The target was a DinB-like domain-containing protein from Acidobacteriota. Its site combined a helical face with two neighbouring loops, and the starting binder was a helical miniprotein of 69 residues. All structures and effects on binding described here were computed, and none was measured.

Target sequence: MEYRSIAEIISEGETVRAATREFTSGITVAESERLADGEKWTLRELFEHVSLVDSSLLKLIQMLAAKSGPSETASNSVAGEFIERMNGVYTKKLEAPDRVRPTGNVAMSESLQSIEESFAALKAMAETLEGTDLMGLKYPHPYFGEMTAPEWMVLRNAHETRHVEQAKGILAKVRAQ

Starting binder: MKDYENMTEDEIMEYLGKELGLTKEQLEDAVELYNASVFSFGPDDEKIIKKALVEQFKAVKKLIEESKQ

Predicted starting complex, target first:
Amino acid sequence: MEYRSIAEIISEGETVRAATREFTSGITVAESERLADGEKWTLRELFEHVSLVDSSLLKLIQMLAAKSGPSETASNSVAGEFIERMNGVYTKKLEAPDRVRPTGNVAMSESLQSIEESFAALKAMAETLEGTDLMGLKYPHPYFGEMTAPEWMVLRNAHETRHVEQAKGILAKVRAQ
Amino acid sequence: MKDYENMTEDEIMEYLGKELGLTKEQLEDAVELYNASVFSFGPDDEKIIKKALVEQFKAVKKLIEESKQ
């Protein structure tokens, strides 16, 4: 798997967003607030975390794009080797350190709205970047190394997908009570 | 040569904010971006995470200086 343009990455993002909307549409406020056995976060806390990461990644991508220059031949691609490496890390058990713990003070509906707004802003920005060379500037990730703005966009999609899979497990536990 | 391994993450952030001349807003942005990317696979990751923290703060400074914003 690879992406040949940021338009392809945004299209996958639309698919990810649609799947999240479908999954979350039937979740009640009460369900979102219940801590399931063996889980560290409620659903409202989990989606608060996703919203904060999305907002921060949007800011990062904006900073990288603002420093990028024009190119009529920009390919803005993401190689399959990066995707394989990212997926290999995401198959391991990851723990969020205490410094990124959600407050629990944000309603799940507010977090979902923030996620919508962050993705809409990212999509609007991506439409302006067709003639921009995003491949030259990078920002380091602790485990993936130096990453381009397109690679950070891929990570955004993967991060939401991973946490939605986690959320499905939490909801199943909550509903089995 | 600063010994980051013997500092907490908060101490590193405070030190680098001053050393790199970040405004309060710029420091908040740098911390936010670090928080968005940090994960742990266990206690052996501490050095990797601290190294990334230092690299990320320096990268934010470069982006700010070149943008003139």

The target's helical face included S56, K59, L60, M63 and K67. One target loop carried L94, P97, R99 and V100, and the other ran from L137 to F144. The binder reached R99 with its first helix, lay across the site with its second, and set its third against the L137–F144 loop. Each trial was compared with the parent, the best design up to that point.

Trial 1 made the mutation L63->E in the binder's third helix. The leucine had rested against target M63 and L64, with a backbone hydrogen bond to target K67. The change was predicted to destabilize the complex severely. The model found no reliable placement for the variant, so its contacts could not be read. A carboxylate beside methionine and leucine probably cost more in lost water than the nearby lysine could repay.

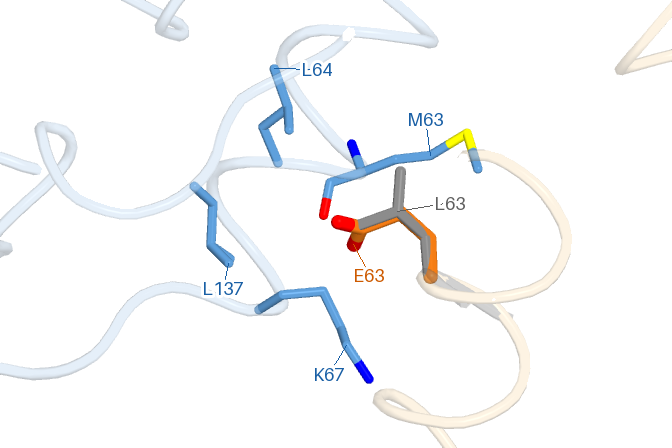
Binder mutation L63->E near target M63, L64, K67 and L137, with the old side chain in gray, the new one in orange and target residues in blue. Throughout, dashed lines are the polar contacts of just the one model drawn; the text goes by what most predictions agree on, which may be fewer bonds.

Trial 2 combined V31->Y + D45->A + Q56->S + A59->R. Binder V31 had grazed target R99, and D45 had hydrogen-bonded to target Y143. Binder Q56 had made hydrogen bonds to target Y139 and the P140 backbone, while A59 sat against those same residues. By the model, this variant was far less likely to bind, and its position on the target was uncertain. Lost hydrogen bonds and an arginine crowded into an alanine's space were both plausible causes, but the trial could not separate them.

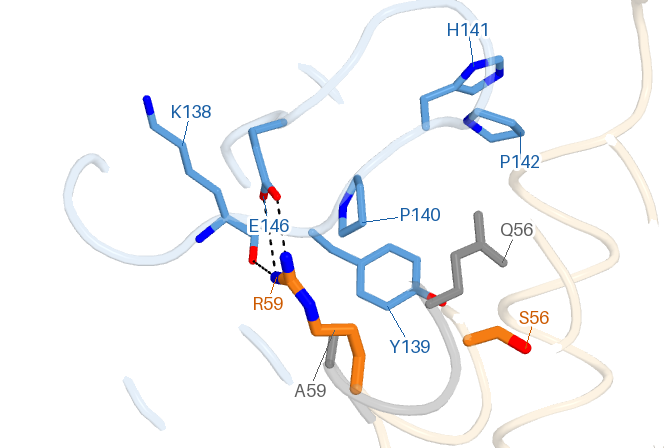
Binder mutations A59->R and Q56->S beside target Y139, P140, H141 and P142.

Trial 3 tested F39->A + I49->V + Q56->S + S67->G. In the second helix, binder F39 had touched target L94 and made a backbone hydrogen bond to target Y143. Binder I49 had brushed Y143, Q56 had held the target's Y139–P140 segment, and S67 had leaned on target K67. Predicted stability fell sharply. The binder shifted, bringing its A39 against target V53 and V100, and its new serine kept contact with target Y139 but lacked the bond to P140. The backbone link from binder S40 to target E95 also disappeared. No single mutation could be blamed from this trial.

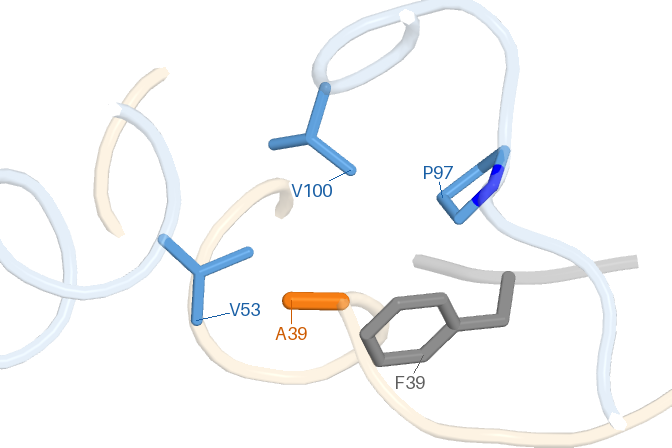
Binder mutation F39->A with target V53, P97 and V100.

In trial 4 the mutations were E9->R + F39->E + L63->I + E66->D. Binder E9 had formed a salt bridge with target R99, and F39 had met target L94 and Y143. Binder L63 had covered target M63 and L64, and E66 had touched target K67. The set was predicted to destabilize the complex. In a shifted pose, binder R9 and E39 made only glancing contacts, I63 lay against target K67 and L137, and D66 had no lasting partner. Binder D10, M13 and Y34 all lost target R99. Repulsion between the two arginines may have contributed, as may the charge at position 39.

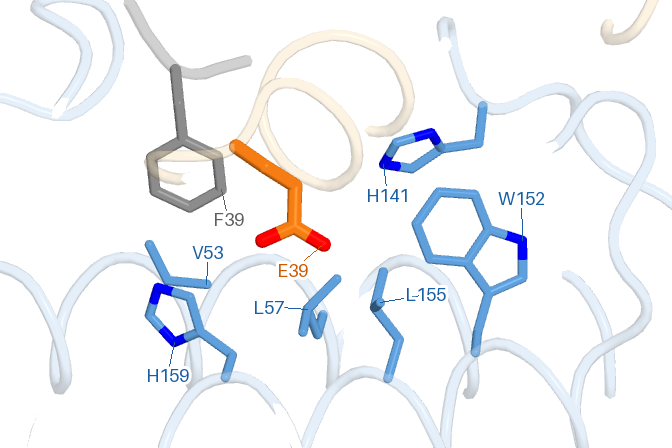
Binder mutation F39->E among target V53, L57, H141, W152, L155 and H159.

Trial 5 made Q56->S alone, replacing the binder glutamine that hydrogen-bonded to target Y139 and the P140 backbone. The model rated the variant much less likely to bind. Serine still touched Y139 and made a backbone hydrogen bond to it, but the bond to P140 was gone, and binder F39 lost target L94 and Y143. Serine was probably too short to anchor the loop. This mutation could therefore have been enough to explain trials 2 and 3, leaving the effects of their other mutations unknown.

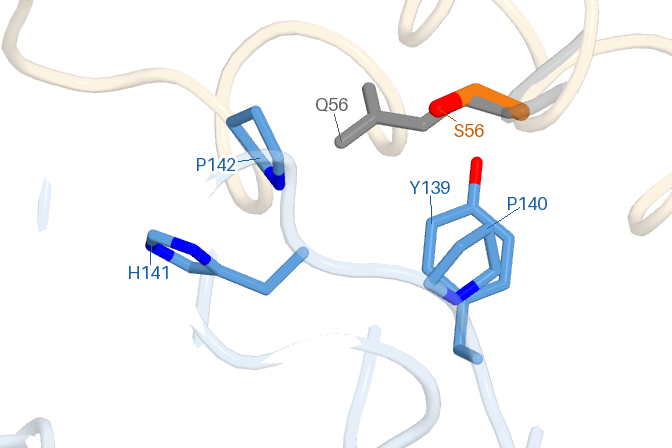
Binder mutation Q56->S against target Y139, P140, H141 and P142.

Trial 6 introduced Y34->W + F39->W + F41->E + S67->E. Binder Y34 had lain against target R99, F39 against L94, and S67 against K67. In the loop after the binder's second helix, F41 had nestled among target V89, K92, L94 and Y143. A large loss of stability was predicted. The binder moved, its W34 now meeting target P142 while W39 and E41 only skimmed the loop around target E95. Binder E67 gained a salt bridge to target K67, which did not rescue the design. Replacing a well-enclosed ring with an acid was a likely cost, although the tryptophans may also have fitted poorly.

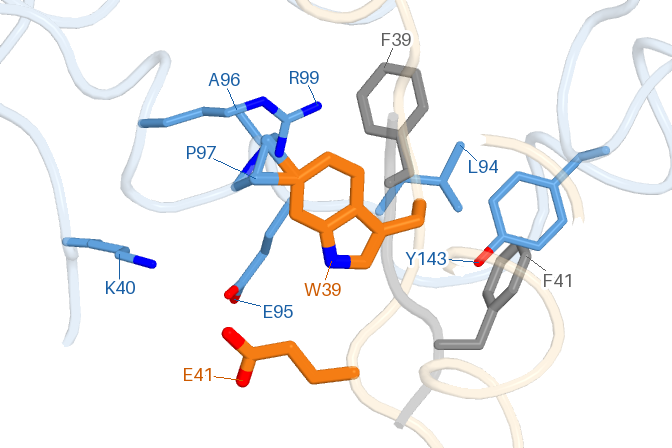
Binder mutations F39->W and F41->E near target L94, E95, A96, P97, R99 and Y143.

Trial 7 enlarged four side chains with D29->Y + V38->W + Q56->W + V60->L. Binder D29 had paired with target K59, V38 had touched target P97, and Q56 and V60 had both contacted target Y139. This design was far less likely to bind, by the model, which gave it no dependable pose. The added bulk may have overfilled the interface, and the mutations also removed a salt bridge and the glutamine's amide.

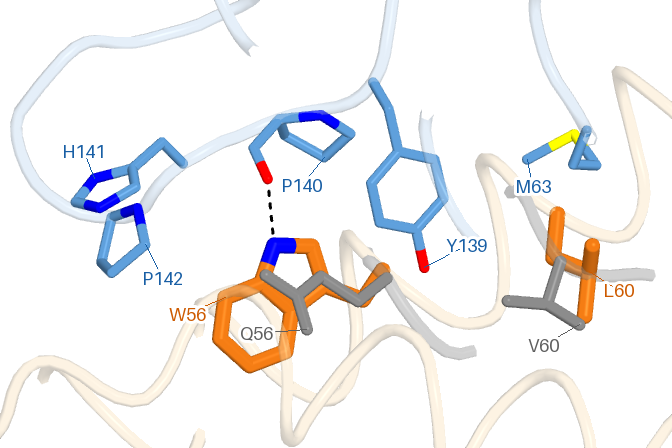
Binder mutations Q56->W and V60->L beside target M63, Y139, P140, H141 and P142.

Trial 8 applied E9->D + D10->N + L33->K + F41->E. The binder's two acids had formed salt bridges with target R99. Binder L33 had sat among target S56, L60 and Y139, and F41 in the patch around target V89 and L94. The mutations were predicted to destabilize the complex greatly, and no convincing binding arrangement emerged. Charges at two hydrophobic contact points offered the simplest explanation, though weaker pairing with R99 could have added to it.

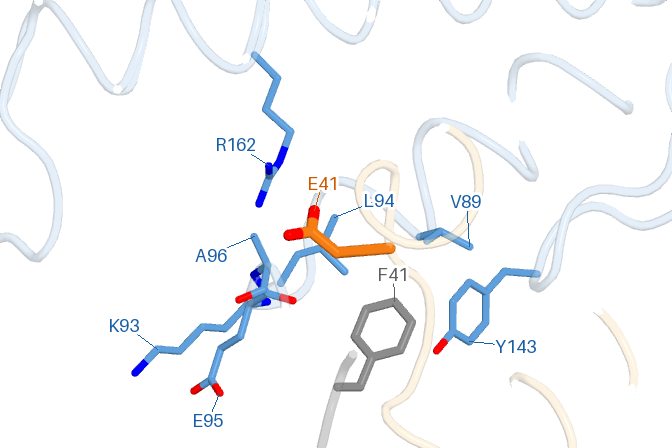
Binder mutation F41->E with target V89, L94, E95, Y143 and R162.

Trial 9 made the single mutation Q56->E, exchanging the binder amide that bonded to target Y139 and P140 for an acid of nearly the same shape. The predicted likelihood of binding dropped steeply. Glutamate still touched both residues but made neither hydrogen bond, and the binder slid, losing the contacts of its F39 with target L94 and Y143. A backbone carbonyl needs a hydrogen-bond donor, which glutamine has and a carboxylate lacks. Together with the serine result, this suggested that the position needed both reach and a donor.

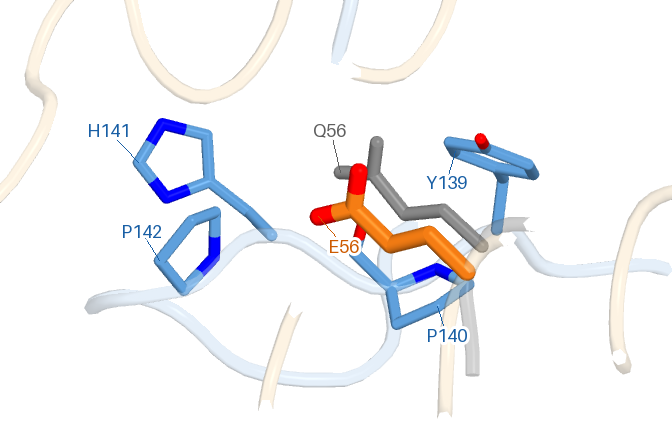
Binder mutation Q56->E against target Y139, P140, H141 and P142.

Trial 10 combined L33->F + S40->T + E55->N + V60->M. Binder L33 had contacted target S56, L60 and Y139, and S40 had bonded to target E95, backbone to backbone. Binder E55 had touched target P140, and V60 target Y139. The set was predicted to stabilize the complex, and it became the parent. Binder F33 spanned target K59, L60, M63 and Y139, and M60 also reached target M63. Binder T40 kept the E95 bond, while N55 only grazed P140. New hydrogen bonds joined binder N35 to target R99 and the binder S37 backbone to target H141. Binder Q56 now bonded to Y139 through its backbone, and L63 lost target L64 and its bond to K67. Fuller hydrophobic coverage around target M63 was a plausible reason for the gain, but no mutation was tested alone.

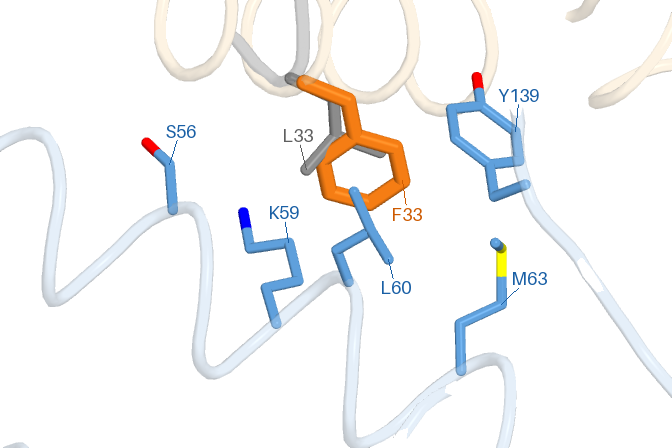
Binder mutation L33->F among target S56, K59, L60, M63 and Y139.

Trial 11 changed P43->V in the binder loop, where the proline had no consistent contact with the target. By the model, the variant was less likely to bind. Valine gained a contact with target Y143, so the contacts did not explain the loss. Proline restricts the backbone and may have held this loop in a useful shape.

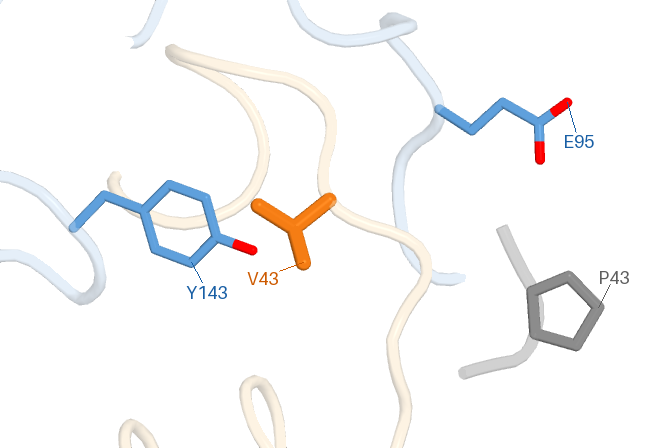
Binder mutation P43->V near target E95 and Y143.

Trial 12 tested E9->D + F33->Q + D45->E + L63->A. Binder E9 had paired with target R99, and D45 now only brushed target Y143. Binder F33 had covered target K59, L60, M63 and Y139, and L63 had met target M63, K67, L137 and Y139. The complex was predicted to be much less stable, and the model could not place the binder with confidence. The variant stripped two large nonpolar groups from the same patch, which probably mattered more than the exchanges between acids.

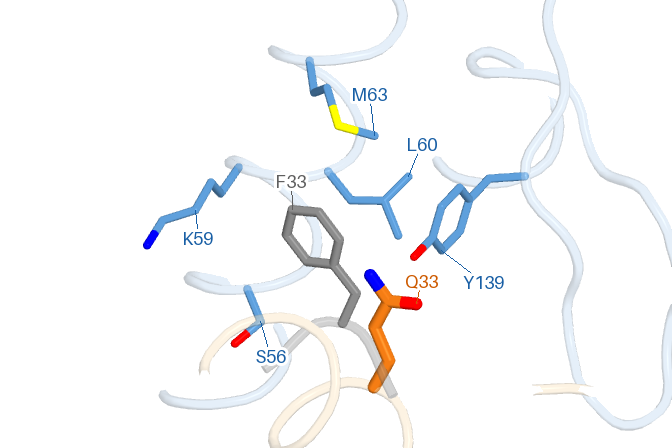
Binder mutation F33->Q among target S56, K59, L60, M63 and Y139.

Trial 13 made F39->A alone. In the parent, this binder ring had touched target V89, L94, H141 and Y143, with a backbone hydrogen bond to Y143. The mutation was predicted to stabilize the complex and was carried forward into a new parent. Alanine contacted only target V100, while binder V38 gained target P142. Removing the ring may have let the end of the second helix settle more comfortably into the site. The same mutation had appeared in trial 3, but on a different parent and alongside Q56->S, which could have masked any benefit.

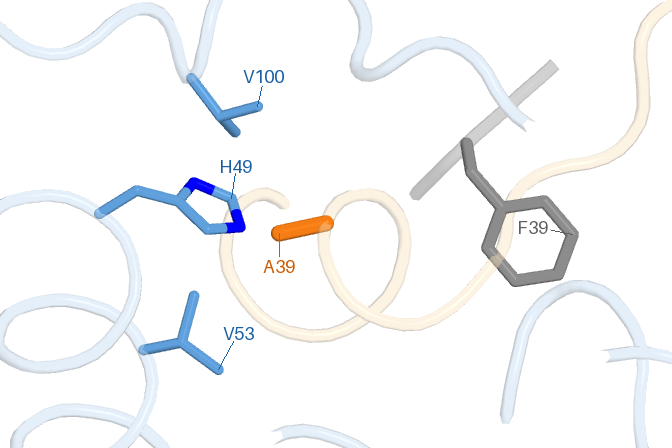
Binder mutation F39->A with target H49, V53 and V100.

Trial 14 introduced D10->I + F33->Y + L63->V + Q69->I. Binder D10 had formed a salt bridge with target R99, F33 and L63 had shared the patch around target M63 and Y139, and Q69 had no regular partner. Predicted stability was essentially unchanged, and the parent was retained. Binder Y33 kept the phenylalanine's contacts, and V63 kept the leucine's except target Y139. Neither isoleucine engaged the target, and binder M13, Y34 and N35 lost their contacts with R99. Preserving an aromatic ring and a nonpolar side chain seemed to matter more than those R99 contacts, unless opposing effects cancelled.

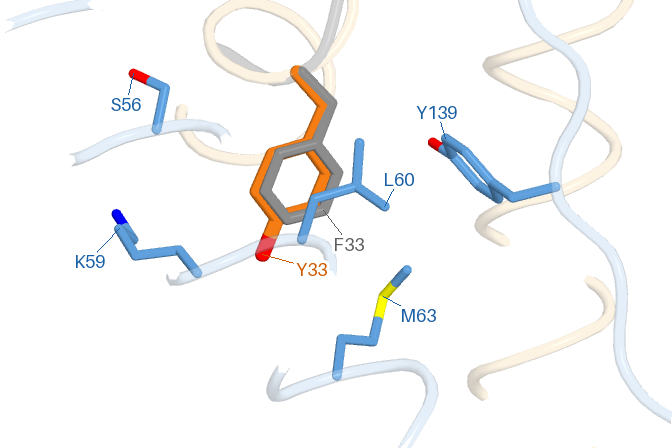
Binder mutation F33->Y among target S56, K59, L60, M63 and Y139.

Trial 15 reversed a charge with D44->K, at a binder loop position that had no steady contact with the target. The model found the variant about as likely to bind as the parent, which stayed in place. Lysine found no partner either, and binder V38 lost target P142. The side chain probably faced solvent, where either charge would serve.

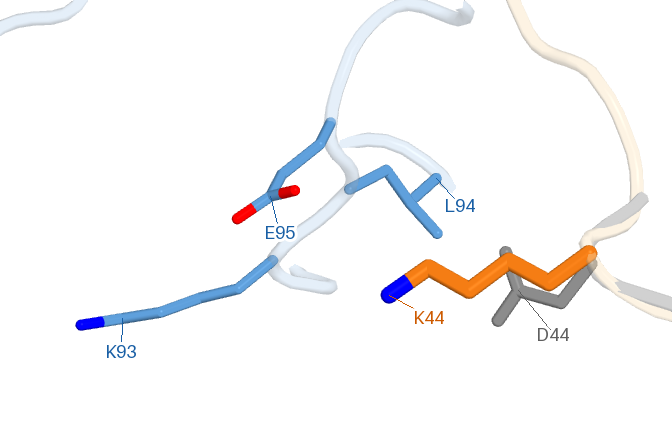
Binder mutation D44->K near target K93, L94 and E95.

Trial 16 made I64->V in the binder's third helix, where the isoleucine had not consistently touched the target. This was predicted to leave stability about the same, and it was not adopted. Valine grazed target K67, and binder V38 again lost target P142. A small trim at the edge of the interface apparently mattered little.

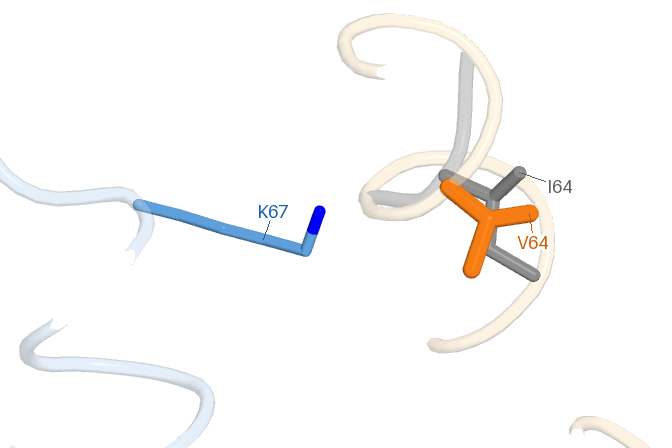
Binder mutation I64->V beside target K67.

The best design came from trial 13 and carried L33->F + F39->A + S40->T + E55->N + V60->M. By the model it was far more likely to bind than the starting design, and its interface was predicted with confidence. In that structure, binder T40 hydrogen-bonded to target H141 and, through its backbone, to Y90, while resting against target L155 and H159. Binder P43 lay against target P142 and Y143.

Final binder: MKDYENMTEDEIMEYLGKELGLTKEQLEDAVEFYNASVATFGPDDEKIIKKALVNQFKAMKKLIEESKQ

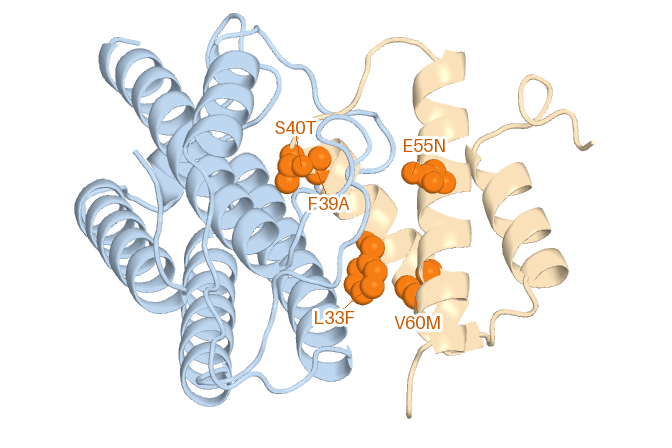
The final complex, with the target in pale blue, the binder in pale orange and the side chains that differ from the start as orange spheres.

Overall, the predictions favored glutamine at binder position 56, where it could donate a hydrogen bond to the target P140 backbone. They favored nonpolar cover for the patch around target L60, M63, L137 and Y139, with an aromatic ring at binder 33, leucine or perhaps valine at 63, and methionine at 60, although the preferences at 33 and 60 rested on combined mutations. Near the end of the binder's second helix, they preferred alanine to phenylalanine at 39 and proline to valine at 43. The best design also had threonine at 40 and kept F41 against target V89, L94 and Y143, neither tested alone.

Binder acids paired with target R99 and K59 in the best design, but the salt bridge from D10 appeared dispensable, and positions 44 and 64 tolerated the mutations tried. The predictions argued most clearly against serine or glutamate at binder 56 and an acid at 63. On the weaker evidence of combined mutations, they also disfavored polar or charged residues at 33 and 41, and bulky side chains pressed against the target's Y139–P140 segment from positions 56 and 59.